Tuning an antibody Fv against the dmxL2 carrier domain

The target is the carrier domain of the highly reducing polyketide synthase dmxL2 from Cryptosporiopsis sp.: EASDSVLEALVRQVAKMFQTPPSEIDTSRFLHSYGIDSLVAIEIVNWVMREAKSTMTVFDVLAGVPMTTFCNRIAAKS

The starting Fv is: VH: EVQLVESGGGLVQPGGSLRLSCAASGFTVGDYIMSWVRQAPGKGPEWVANIFPGSDLTHYVDSVKGRFTISRDNAKNSLYLQMNSLRAEDTAVYYCARLDDDSGARFYWGQGTLVTVSS VL: DIQMTQSPSSLSASVGDRVTVTCRASEFIYDHLNWYQQKPGKAPKVLIYAADNLESGVPSRFSGSGSGTDFTLTISSLQPEDFATYYCQQYKHLDPTFGQGTKLEIK

The Fv sits against a mostly helical site that includes target residues S38, T55, T57, V58, F59, L62, A63 and R73. Binder residues carry HC (heavy chain) or LC (light chain), and unprefixed residues are the target's. Numbering runs sequentially along each chain, not by an antibody scheme. All structures and binding effects here are predicted rather than measured. Each round alters the current lead, the best design so far.

What happens when LC P96, which rests against F59, undergoes the substitution LC P96I? The modelled interaction gets stronger, and this becomes the current lead. Isoleucine touches the same ring, and its larger, branched side chain probably fits against it more snugly.

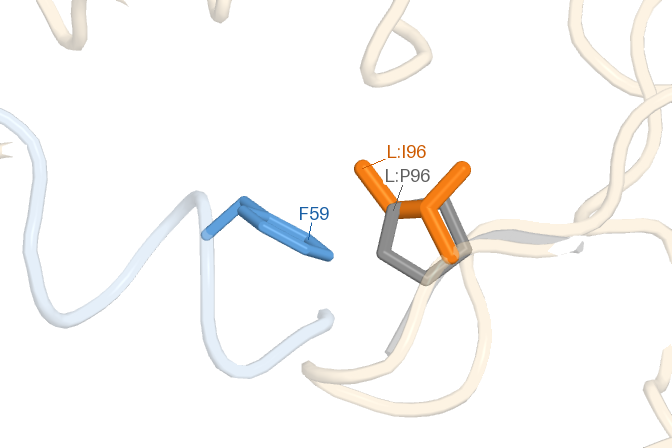
LC P96I beside F59, with the old side chain gray, the new one orange and target residues blue. Here and below, any dashes link polar atoms that lie close in one sampled model; some don't hold up in repeat predictions, and the text doesn't count them.

What follows from LC Y91E and LC I96W, where the tyrosine touches T57 and F59 and the isoleucine touches F59? The pair is expected to reduce affinity sharply and is dropped. No reliable binding pose emerges, so contacts cannot explain it, though both charge and extra bulk may be unwelcome beside F59.

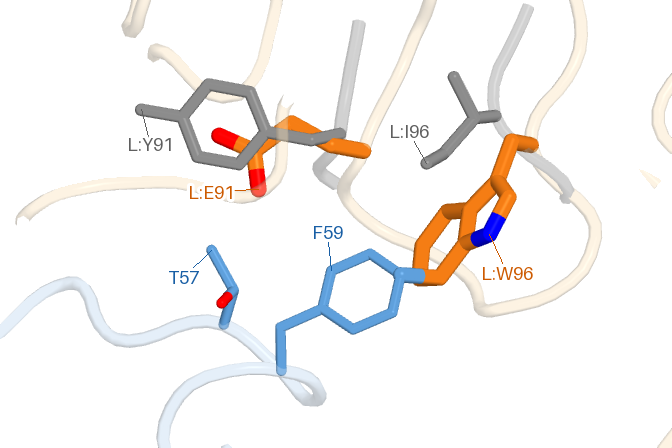
LC Y91E and LC I96W, with T57 and F59.

How do HC F52I, HC D101W and HC D102W fare together? HC F52 touches L62, HC D101 meets A63 and forms a salt bridge and backbone hydrogen bond with R73, and HC D102 grazes R73. The modelled interaction gets much weaker, so the lead stands. The complex cannot be placed with confidence, and no single substitution can be blamed.

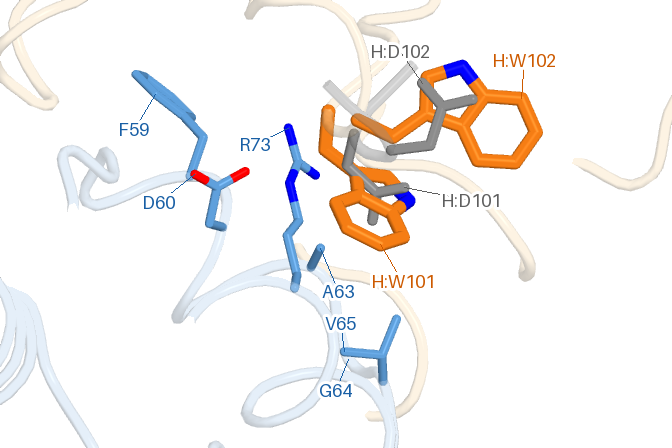
HC D101W and HC D102W near F59, A63 and R73.

What about HC D101V with HC A105T, replacing the aspartate at A63 and R73 and an alanine against F59? They are expected to enhance affinity, and both are carried forward. The valine touches F59 and A63, while the threonine stays on F59. Added nonpolar contact may outweigh the lost salt bridge, although the two substitutions are not separated.

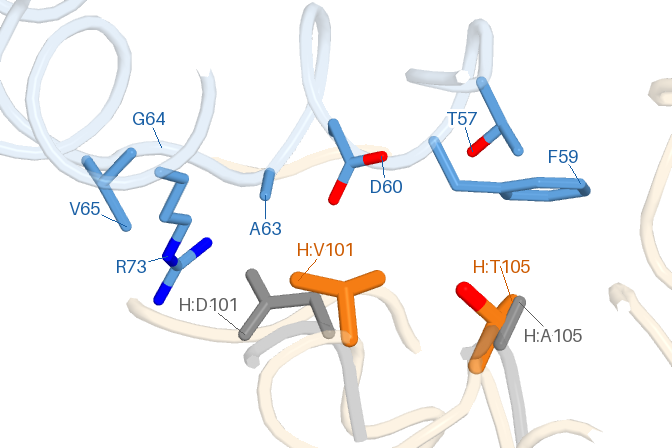
HC D101V and HC A105T near F59, A63 and R73.

Does HC S55T matter, given that the serine only brushes target H32? Predicted affinity is essentially unchanged, and the serine stays. Threonine makes fuller contact with that histidine, but this peripheral spot seems to contribute little.

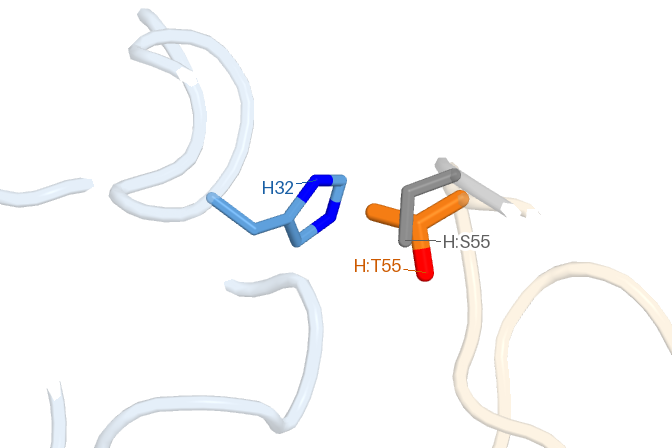
HC S55T beside target H32.

What comes of combining HC F52W, HC P53I and LC H32Q? The phenylalanine touches L62, and the proline meets A63 and hydrogen-bonds through its backbone to target H32. LC H32 lies against T55 and T57 and hydrogen-bonds to the T55 backbone. The set is expected to hurt badly and is discarded. Without a dependable pose, the cause remains open.

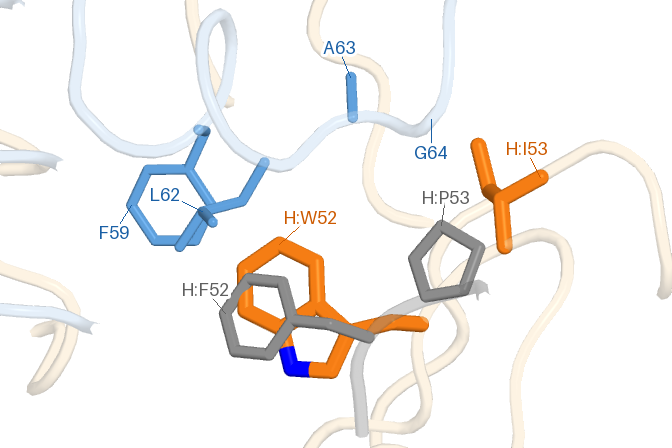
HC P53I and HC F52W, with F59, L62, A63 and G64.

And LC H32Y alone, replacing that same partner of T55 and T57? The modelled interaction gets weaker, so histidine remains. Tyrosine touches both threonines, but its hydrogen bond goes to the backbone of M56 instead of T55, and LC L94 gains contact with S38. The shorter histidine probably matches this target loop better.

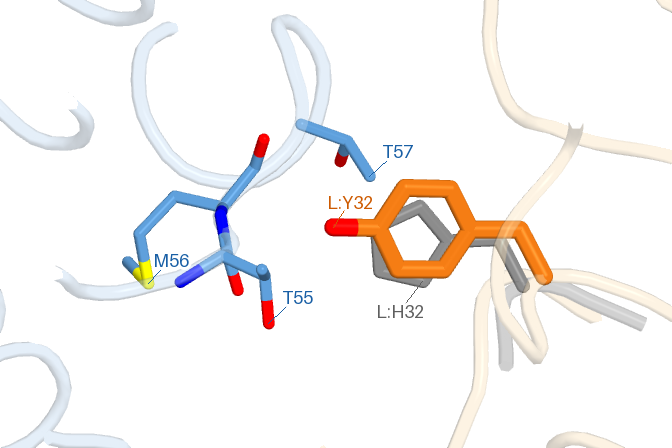
LC H32Y with T55, M56 and T57.

What do HC I33T and HC N50Y do, when the isoleucine touches F59 and A63 and the asparagine hardly reaches F59? They are expected to reduce affinity and are not kept. The new tyrosine meets F59 and HC V101 gains D60, but the threonine has no stable contact and LC Y91 loses F59. The added ring apparently cannot make up for the disturbed packing.

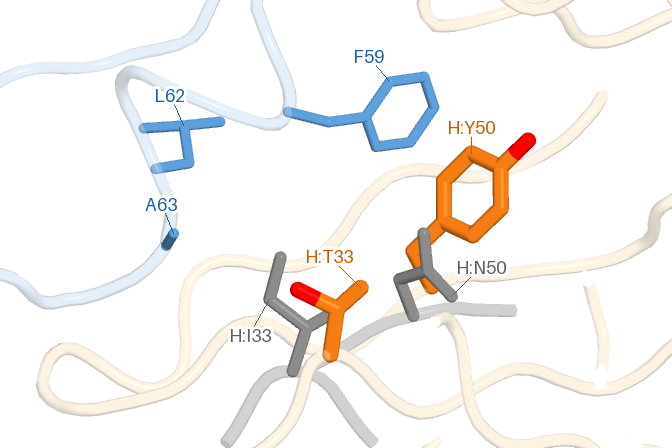
HC I33T and HC N50Y, with F59, L62 and A63.

How does HC V101L play out, lengthening the valine that touches F59 and A63? It is expected to hurt, and valine stays. Leucine keeps F59 but loses A63, while LC Y91 comes away from F59. Both side chains are hydrophobic, so shape is the likely difference.

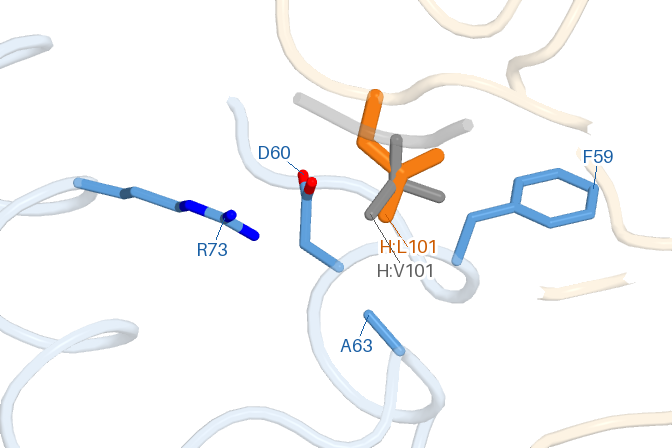
HC V101L with F59, D60, A63 and R73.

What is the effect of HC D102N, LC Y30S and LC Y91I? Beforehand, HC D102 grazes R73, LC Y30 touches T55, and LC Y91 spans T57 and F59. The modelled interaction weakens, leaving the lead as it is. Asparagine hydrogen-bonds to R73, but serine scarcely reaches T55 and isoleucine keeps only F59. Losing the aromatic contacts plausibly costs more than the new bond returns.

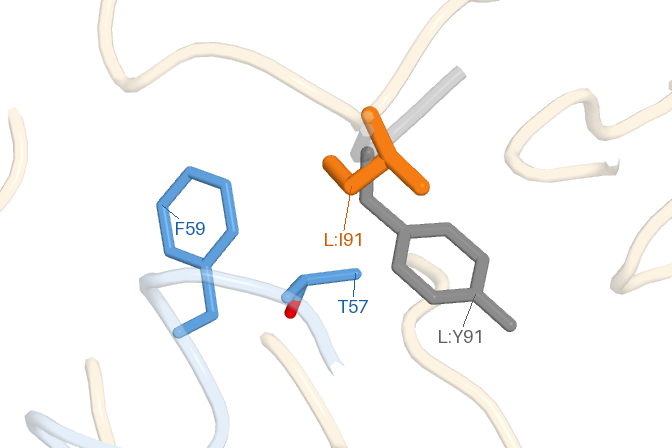
LC Y91I with T57 and F59.

What if HC I33Y puts a ring where isoleucine meets F59 and A63? It is expected to reduce affinity greatly and is set aside. Tyrosine keeps both contacts and hydrogen-bonds to the F59 backbone, but the Fv shifts. HC L57 loses L62, LC Y30 trades T55 for a hydrogen bond to N46, the LC H32 bond moves to M56, and LC L94 reaches L62. The ring is probably too bulky for the original arrangement.

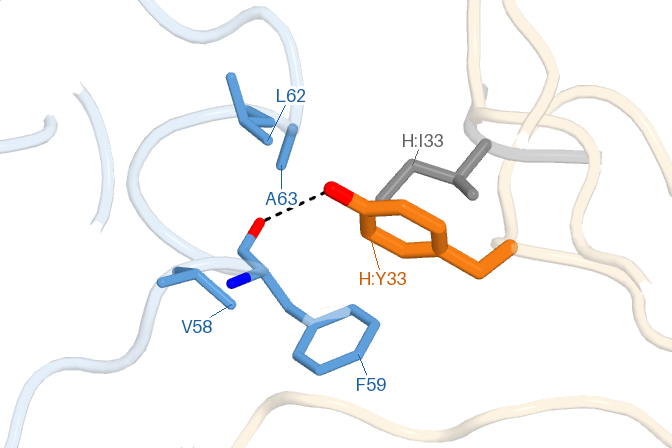
HC I33Y with V58, F59, L62 and A63.

Where does LC H93Y lead, starting from a histidine that just skims F59? The modelled interaction stays about the same, and the substitution is not adopted. Tyrosine only brushes V58 and F59, suggesting that this position lies at the margin of the interface.

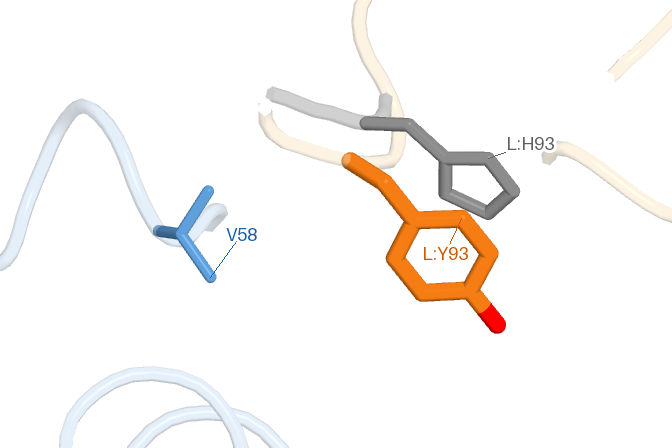
LC H93Y beside V58.

How does the Fv respond to HC D102E, LC K92E and LC L94Y? HC D102 grazes R73, LC K92 has no lasting contact, and LC L94 touches V58 and F59. The trio is expected to help and becomes the current lead. Tyrosine hydrogen-bonds to the S38 backbone and lies against S38, I42, V58 and L62, while HC E102 and LC E92 merely skim R73 and T57, respectively. Elsewhere, LC D31 gains a salt bridge with K77, HC V101 reaches D60, and HC P53 loses A63. The tyrosine's broad ring and hydroxyl offer a plausible explanation, but its share is not isolated.

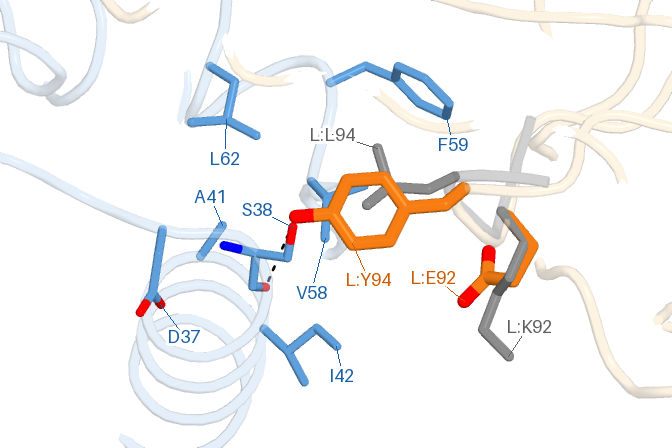
LC L94Y and LC K92E near S38, I42, V58 and L62.

What results from HC F52M and LC Y91V, when the phenylalanine now touches F59 and L62 and the tyrosine touches T57 and F59? The modelled interaction gets far weaker, and neither is kept. Methionine holds only L62, and valine hardly reaches its neighbours. HC P53 regains target H32 and A63, but HC L57 loses L62, HC V101 loses D60, and the K77 salt bridge disappears. Removing both rings probably loosens the enclosure around F59.

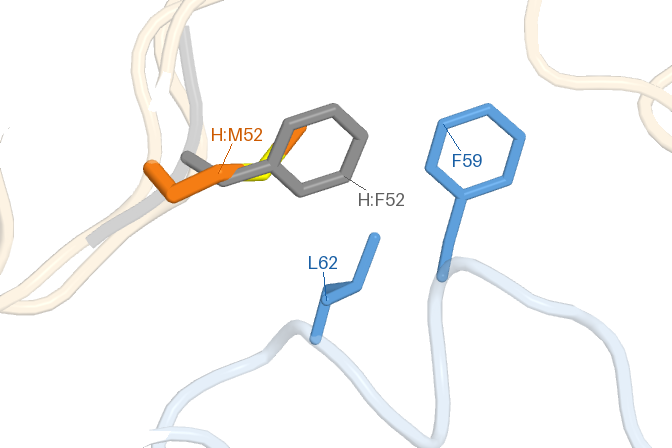
HC F52M with F59 and L62.

What about HC F52G with LC Y94V, replacing that phenylalanine and the tyrosine spanning S38, I42, V58 and L62? This is expected to hurt severely, so the lead holds. Glycine makes no steady contact, and valine touches only F59. HC I33 moves from F59 to L62, HC L57 moves from L62 to D37, HC P53 regains A63, and the K77 salt bridge breaks. The smaller residues likely leave gaps that their neighbours cannot fill.

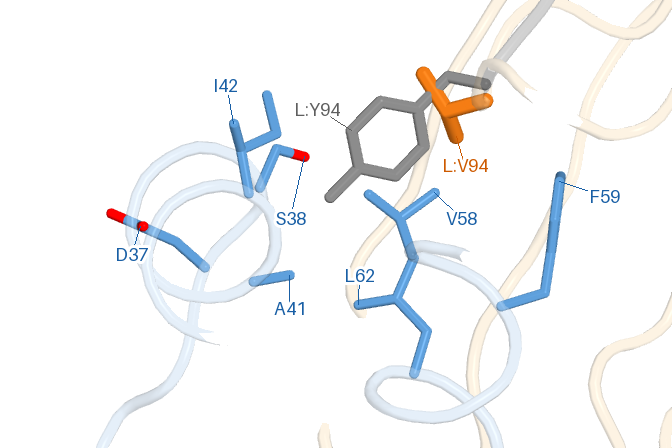
LC Y94V near S38, I42, V58, F59 and L62.

How do HC F52I and HC L57Q turn out, given that both old residues touch L62 and the phenylalanine also meets F59? They are expected to reduce affinity steeply and are rejected. Isoleucine keeps only L62, and glutamine hydrogen-bonds to the side chain and backbone of S38. LC Y94 loses its hold on S38 and gains F59, HC V101 loses D60, and LC H32 bonds to K77. Glutamine may compete with LC Y94 for S38 while the hydrophobic cover thins.

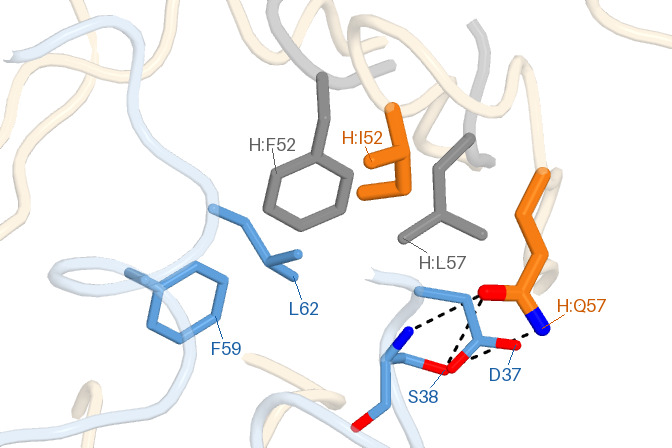
HC L57Q and HC F52I, with D37, S38, F59 and L62.

Which design comes out best? It carries HC D101V, HC D102E, HC A105T, LC K92E, LC L94Y and LC P96I. Its modelled interaction is far stronger than the starting one, with moderate confidence in the interface. Its sequence is: VH: EVQLVESGGGLVQPGGSLRLSCAASGFTVGDYIMSWVRQAPGKGPEWVANIFPGSDLTHYVDSVKGRFTISRDNAKNSLYLQMNSLRAEDTAVYYCARLDVESGTRFYWGQGTLVTVSS VL: DIQMTQSPSSLSASVGDRVTVTCRASEFIYDHLNWYQQKPGKAPKVLIYAADNLESGVPSRFSGSGSGTDFTLTISSLQPEDFATYYCQQYEHYDITFGQGTKLEIK

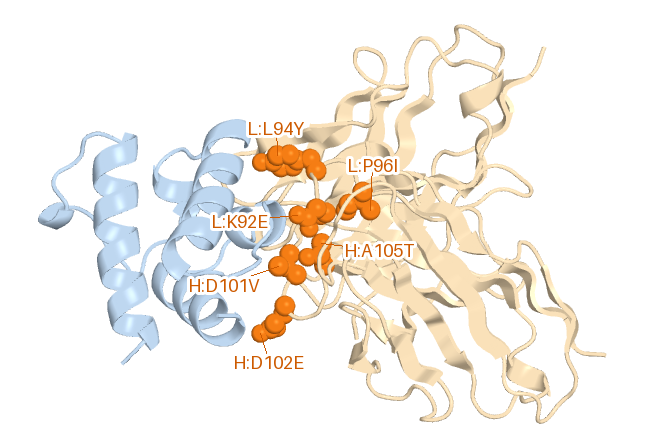
The final complex, with the target pale blue, the binder pale orange and side chains that differ from the start as orange spheres.

So what does this target want from a binder? The predictions favor a close-fitting, largely nonpolar pocket around F59, with compact or aliphatic side chains at HC I33, HC L99, HC V101, HC T105 and LC I96, and aromatic rings at HC F52 and LC Y91. They also favor hydrophobic HC L57 against L62, tyrosine at LC 94 reaching S38 and I42, and LC Y30 and LC H32 along T55. In the best model, polar contacts frame this core, with HC H59 bonded to S38 and LC D31 paired with K77.

And what is best avoided? Single substitutions argue against tyrosine at HC 33 or LC 32 and leucine at HC 101, all larger than the residues they replace. Every design lacking HC F52 or LC Y91 is predicted to bind more weakly, though neither is changed alone. New hydrogen bonds do not appear to repay disrupted packing around F59 and L62.